The target is a KEOPS complex subunit, or possibly one domain of it: MRAAVTMVEVETEMAWVGDLAKAEALLSAIEGHDSADIELVTECDGEQAGIRIIVKGNDLREVREQVDSLLAALASAEAEYDSNN

The starting binder is a nanobody, numbered sequentially along its chain: EVQLLESGGGLVQAGDSLRLSCAASGRTSSINSMGWFRQAPGKEREFVAAIILSSGSAYYADSVKGRFTISRDNAKNTVYLQMNSLKPEDTAIYYCAASLRGGGIIFPYEGAYDYWGQGTQVTVSS

The predicted pose of the binder on its target:
């Protein structure tokens, strides 16, 4: 086994898009996912907003698990928002 | 059982504008989002833009942000890509794609899309 095997950095990008009020609610619900390996970038254009989500890691399985956890949190927050509005 | 048909491609000069259309037919009520990918000669297919049909919210690749605008007309089951300030590097076959994945999430990767058109050629001469 070679001890100096090339490290592979995995990066995946996705975006949630919708209206500004909903974006603010979703950001509040997922704030705990903003970490060294997960970057949340918010952009606003009038009453529209986007949450750009960038997940980085050096293992595809770990990145996928983080993405799945984040998507579950977003789905739950979106459902809660839709039920109150 | 969704069919997508692109139109509006052609040959234009750098700096020109062009508008692409993609008409969806079949079981269109199941479509959550539609978008555009492009493939230049010798390159992999890359994400351009996509729109959530229910809300009209859109996401763009960085390379086209500010120049391209995606829009939809739900009554016609059609999405449009308005391409302004075209550059020679925009030359590609443009493919329409549709995703059944729900919610407000757009994945800028071809694997997230369930249906594809046959493509329309856009050529931008310098």
């Amino acid at each position: 086994m070679r001890a100096a095997v090339t490290m592979v950095e995995v990066e995946t990008e996705m975006a949630w898009v919708g209206d500004l009020a909903k974006a603010e609610a979703l950001l509040s619900a997922i704030e705990g996912h903003d970490s060294a390996d997960i970057e949340l970038v918010t952009e606003c254009d009038g009453e529209q907003a986007g949450i750009r989500i960038i997940v980085k890691g050096n293992d595809l399985r770990e990145v996928r698990e983080q993405v799945d956890s984040l998507l579950a949190a977003l789905a739950s927050a979106e459902a809660e928002y839709d039920s109150n509005n | 059982e969704v069919q997508l048909l692109e139109s509006g491609g052609g040959l234009v000069q750098a700096g020109d504008s062009l508008r692409l259309s993609c008409a969806a037919s079949g079981r269109t009520s199941s479509i959550n989002s539609m978008g555009w990918f492009r493939q230049a000669p010798g390159k992999e297919r890359e994400f351009v833009a996509a729109i959530i049909l229910s809300s009209g919210s859109a996401y763009y690749a960085d390379s086209v942000k500010g120049r391209f605008t995606i829009s939809r007309d739900n009554a016609k089951n059609t999405v449009y890509l308005q391409m302004n300030s075209l550059k020679p590097e925009d030359t590609a076959i443009y493919y329409c794609a549709a995703s059944l994945r729900g919610g407000g999430i757009i994945f800028p990767y071809e694997g997230a899309y369930d249906y594809w058109g046959q493509g329309t050629q856009v050529t931008v001469s310098s």

All structures and binding effects described here are computed, and none has been measured.

Is it correct to say that the nanobody with G104L and P108D outperforms the starting design?

Prediction: No, it falls far short. In the binder's CDR3 loop, G104 makes a backbone-to-backbone hydrogen bond with target V17, and P108 rests against target E13. The variant has no reliable pose. Aspartate may repel E13, but this trial cannot separate the two substitutions.

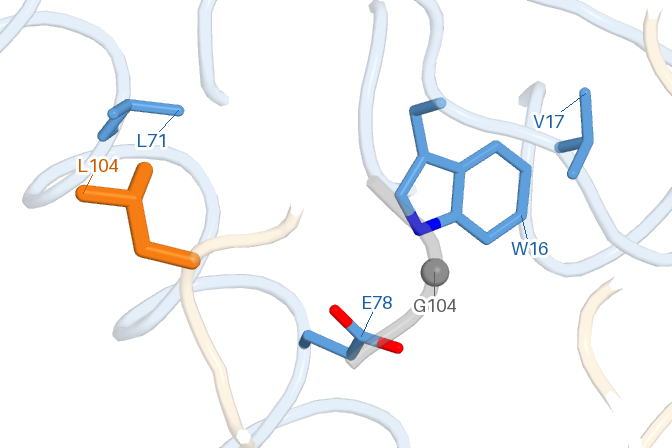
G104L, overlaid on the earlier pose near W16, V17, L71 and E78, with the old side chain gray, the new one orange and target residues blue. The close-ups each come from a single predicted structure, whose polar contacts are dashed; only those that persist from model to model count as bonds in the text.

Is I105M expected to keep, gain or lose binding?

Prediction: It is likely to gain, and it becomes the best design so far. Isoleucine packs against target W16 and L71, and methionine adds M14 and A15. Its longer, flexible side chain probably fits this hydrophobic patch between strand and helix more fully.

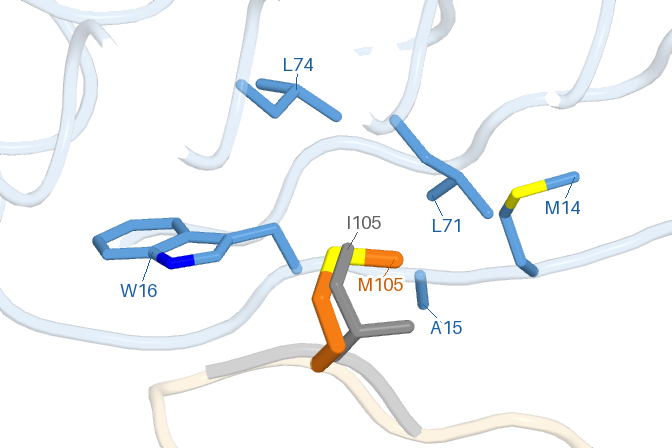
I105M beside target M14, A15, W16, L71 and L74.

Gain, loss or no change from G104H with M105Y?

Prediction: A large loss. Histidine keeps the backbone bond to target V17 and touches W16, but drops a bond that glycine's backbone now makes to E78. Tyrosine reaches target L74 while giving up M14 and A15, and binder F107 leaves target L71. Two neighboring rings may be too bulky here.

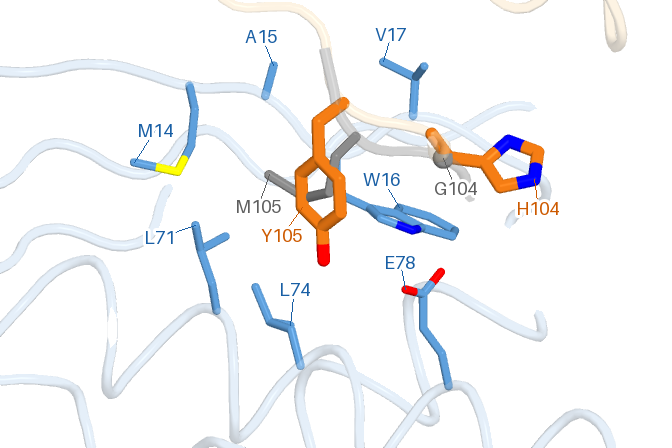
G104H and M105Y among target M14, A15, W16, V17, L71 and E78.

Would F107Y disrupt binding?

Prediction: Yes, severely. This CDR3 phenylalanine lies against target M14 and L71, and with tyrosine no dependable pose emerges. The added hydroxyl may be hard to accommodate in this version of the loop.

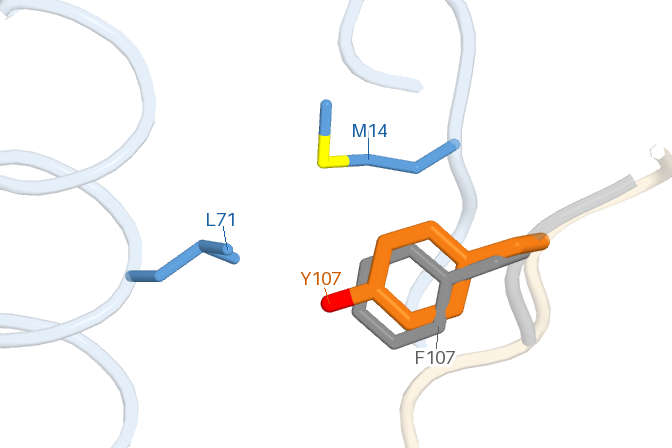
F107Y next to target M14 and L71.

If we make P108T, do we lose affinity?

Prediction: Yes, it falls sharply. Threonine keeps proline's contact with target E13 and adds hydrogen bonds to its backbone. However, binder I52 and I106 come away from target V17, and binder S57 loses its bond to target Q48. Proline's rigidity may position the loop for those more distant contacts.

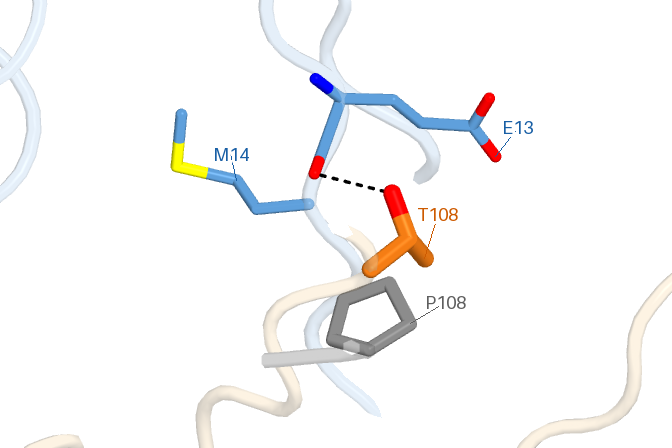
P108T beside target E13 and M14.

Is F107I affinity-enhancing, affinity-reducing or neutral?

Prediction: Strongly affinity-reducing. The ring's packing against target M14 and L71 gives way to an uncertain pose. Isoleucine is also hydrophobic, so the reach or flat shape of an aromatic side chain probably matters.

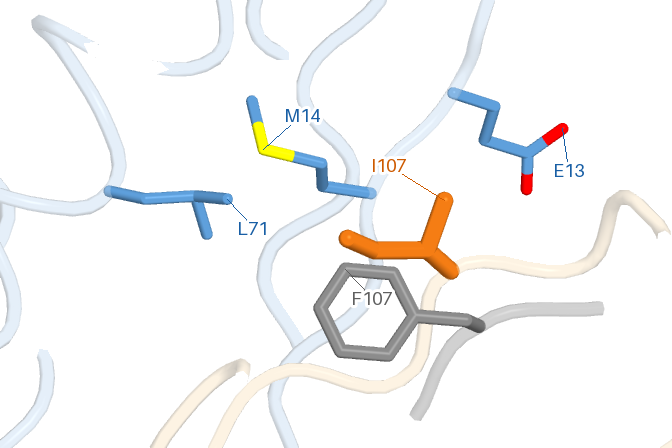
F107I near target E13, M14 and L71.

Is it correct to say that G104N outperforms the best design so far?

Prediction: Yes, and it is carried forward alongside M105. Asparagine preserves the backbone bond to target V17, packs against W16, and bonds to E78 through its side chain, where glycine used its backbone. A small, neutral hydrogen-bond donor seems to suit this spot. The gain comes even though binder F107 leaves target L71 and binder D62 nears the like-charged target E43.

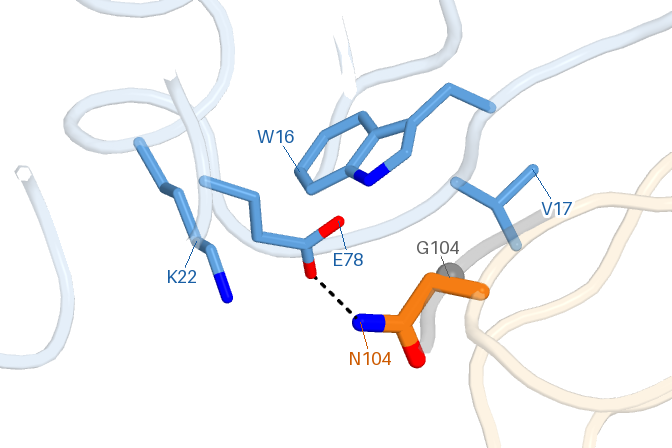
G104N with target W16, V17, K22 and E78.

Should S57I with N104E keep, gain or lose binding?

Prediction: It is likely to lose heavily, with no convincing pose. In CDR2, S57 touches target V17 and hydrogen-bonds to Q48, a bond isoleucine's side chain cannot make. Glutamate at 104 would replace a donor to target E78 with a like charge. Either could be responsible.

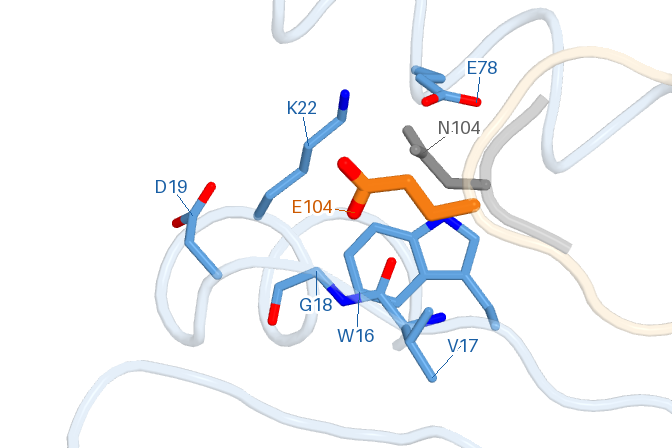
N104E near target W16, V17, K22 and E78.

Gain, loss or no change from P108Y?

Prediction: A large loss. Tyrosine extends proline's contact with target E13 to M14 and A15 and adds a backbone bond to E13, while binder Y109 gains target T12. Binder Y59, however, loses its hydrogen bond to E13. As with threonine, new local contacts apparently do not make up for removing proline.

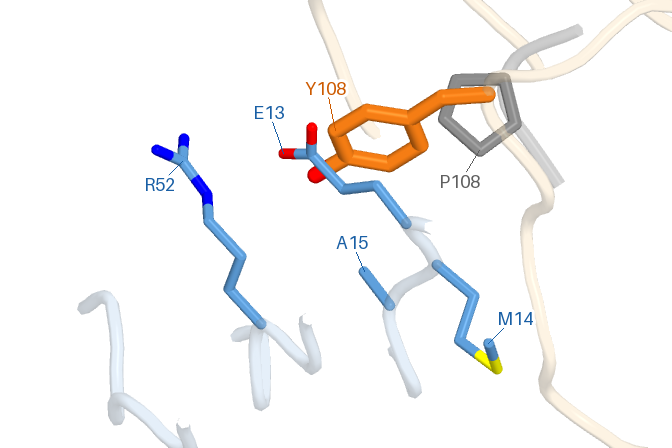
P108Y against target E13, M14 and A15.

Would M105N disrupt binding?

Prediction: Yes, badly, leaving no trustworthy pose. Methionine now covers target M14, A15, W16, L71 and L74. A shorter, polar amide is probably a poor match for that largely nonpolar surface.

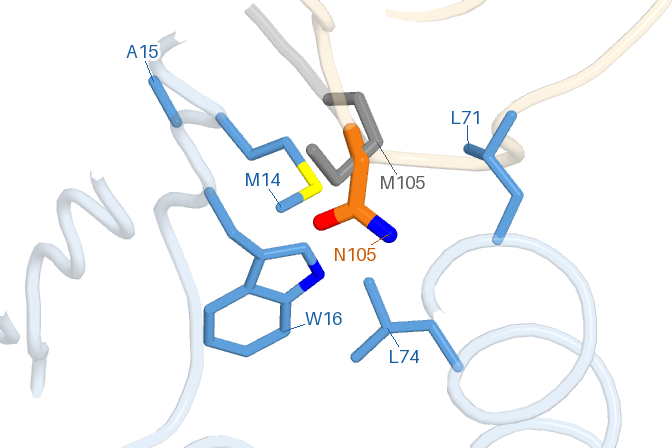
M105N amid target M14, A15, W16, L71 and L74.

If we make N104Y and Y109V, do we lose affinity?

Prediction: Yes, a great deal, and the pose becomes uncertain. N104 engages target W16, V17 and E78, whereas binder Y109 only grazes target T12 and E13. That makes the large ring at 104 a plausible cause, though valine's share is unknown.

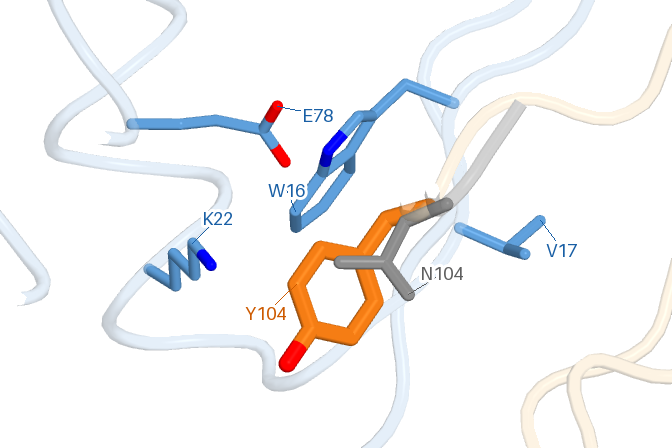
N104Y beside target W16, V17, K22 and E78.

Is Y59E affinity-enhancing, affinity-reducing or neutral?

Prediction: Strongly affinity-reducing. This CDR2 tyrosine hydrogen-bonds to target E13 and R52 and packs against A15, V17 and R52. With glutamate, the model finds no reliable placement. Although an acid could pair with R52, it removes the ring and probably repels E13.

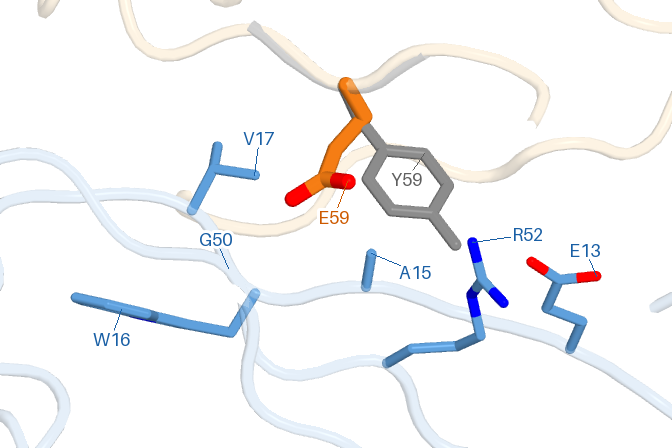
Y59E, overlaid on the earlier pose near target E13, A15, V17 and R52.

Is it correct to say that G102S with F107Y outperforms the best design so far?

Prediction: Yes, and both substitutions are kept. CDR3 position 102 has no lasting target contact as glycine or serine, and tyrosine packs against target M14 just as phenylalanine does. Binder D62 moves away from target E43, but the contacts do little to explain the gain. F107Y fared poorly before N104 and S102 were present, so its effect appears to depend on the surrounding loop. Neither substitution can be credited alone.

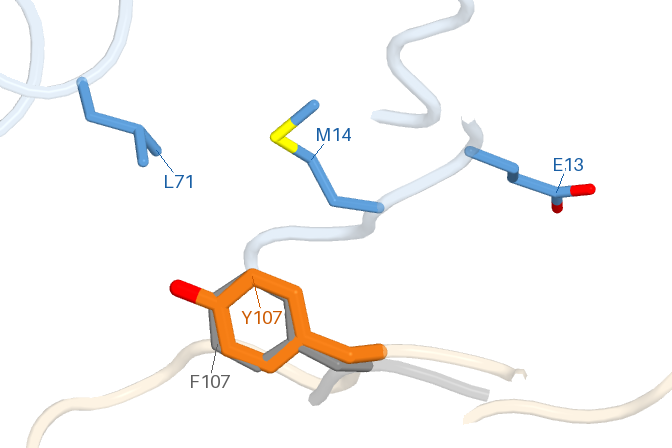
F107Y near target E13, M14 and L71.

Is Y109K expected to keep, gain or lose binding?

Prediction: It is likely to lose a lot. Tyrosine at this CDR3 position now packs against target R2. Lysine merely brushes target E11, and binder M105 slips off target L74. An aromatic ring can lie along arginine, whereas a positive charge may be pushed away.

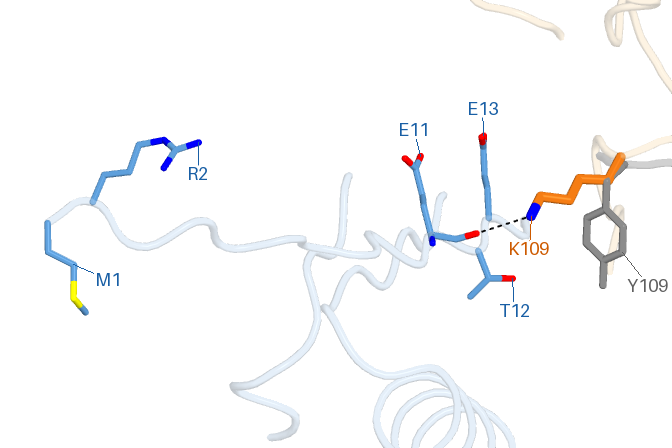
Y109K near target R2, E11, T12 and E13.

Gain, loss or no change from N104G?

Prediction: A large loss, without a dependable pose. Reverting to glycine removes the side chain that meets target W16 and E78. Glycine supported a pose in earlier designs, so the loop with S102 and Y107 may rely more on asparagine.

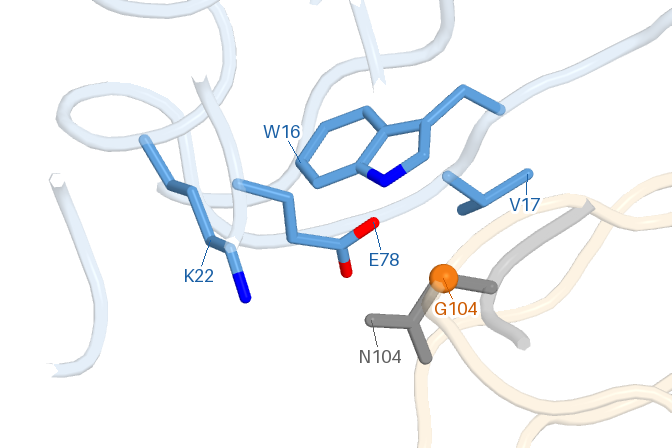
N104G beside target W16, V17, K22 and E78.

Would A58T with N104L disrupt binding?

Prediction: Yes, severely, and no clear pose remains. A58 in CDR2 has only a glancing contact with target V17. Leucine is close to asparagine in size but cannot donate a side-chain hydrogen bond to target E78. That may be the cause, although threonine could contribute.

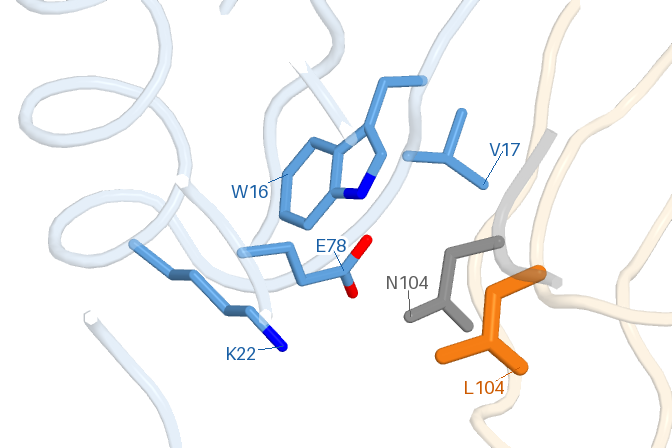
N104L, overlaid on the earlier pose near target W16, V17, K22 and E78.

If we make Y109L, do we lose affinity?

Prediction: Yes, though less than with lysine. Leucine gives up tyrosine's packing against target R2 and only skims E13. Avoiding a positive charge may limit the damage, but hydrophobicity alone does not seem to replace the ring.

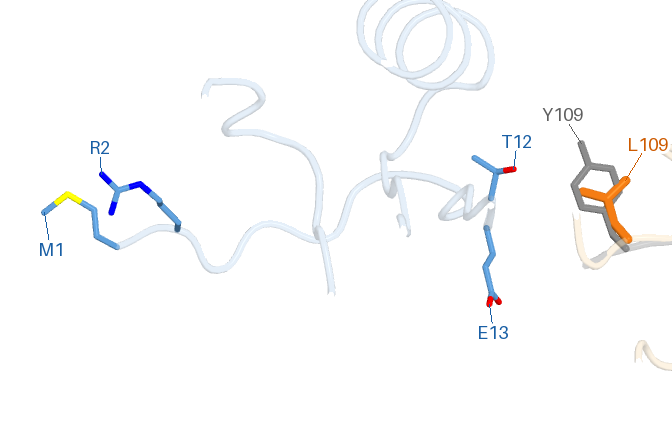
Y109L near target M1, R2, T12 and E13.

Is M105G affinity-enhancing, affinity-reducing or neutral?

Prediction: Strongly affinity-reducing, with no credible pose. Glycine has no side chain to cover target M14, A15, W16, L71 and L74, and it may also loosen the loop.

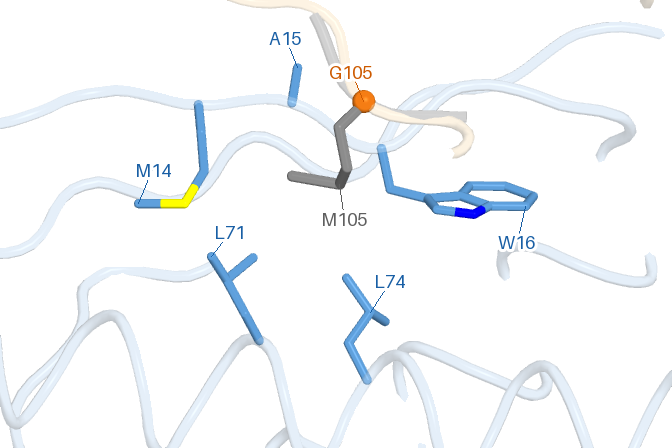
M105G, overlaid on the earlier pose among target M14, A15, W16, L71 and L74.

The best design overall carries G102S, G104N, I105M and F107Y. It has a confidently modelled interface and is predicted to bind far better than the starting nanobody: EVQLLESGGGLVQAGDSLRLSCAASGRTSSINSMGWFRQAPGKEREFVAAIILSSGSAYYADSVKGRFTISRDNAKNTVYLQMNSLKPEDTAIYYCAASLRSGNMIYPYEGAYDYWGQGTQVTVSS

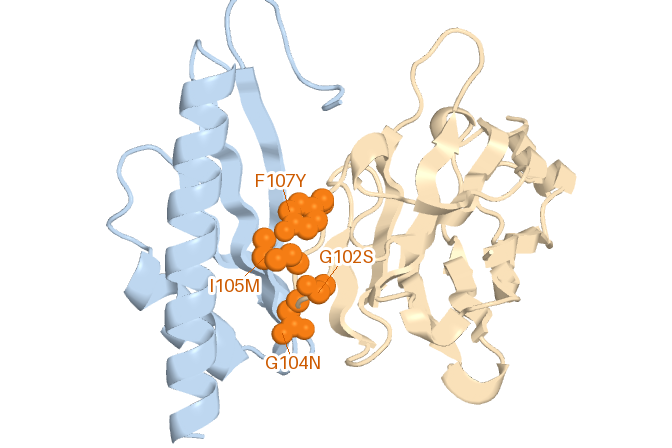
The final complex, with the target pale blue, the binder pale orange and side chains that differ from the start as orange spheres.

For this target, the predictions favor a CDR3 that runs along the strand from E13 to V17, with backbone bonds from binder N104 to target V17 and from binder I106 to target A15. Binder position 104 does best with a small amide that reaches target E78, and 105 with a long, flexible hydrophobic side chain spanning target M14, W16, L71 and L74. They also favor an aromatic ring at 107 against target M14, proline at 108, and tyrosine at 109 against target R2. Tyrosine at 107 succeeds only in the loop containing S102 and N104.

Outside CDR3, binder Y59 bonds to target E13 and covers A15 and V17. Binder I52 and S57 also meet V17, S57 bonds to target Q48, and framework D62 forms a salt bridge with target R52.

The predictions argue against shrinking 105 or making it polar, replacing P108, removing the rings at 59, 107 or 109, and returning 104 to glycine in the final loop. Bulky or acidic residues at 104 also fare poorly, though they are tested only alongside other substitutions. Extra local contacts are no guarantee of better predicted binding when contacts elsewhere are lost.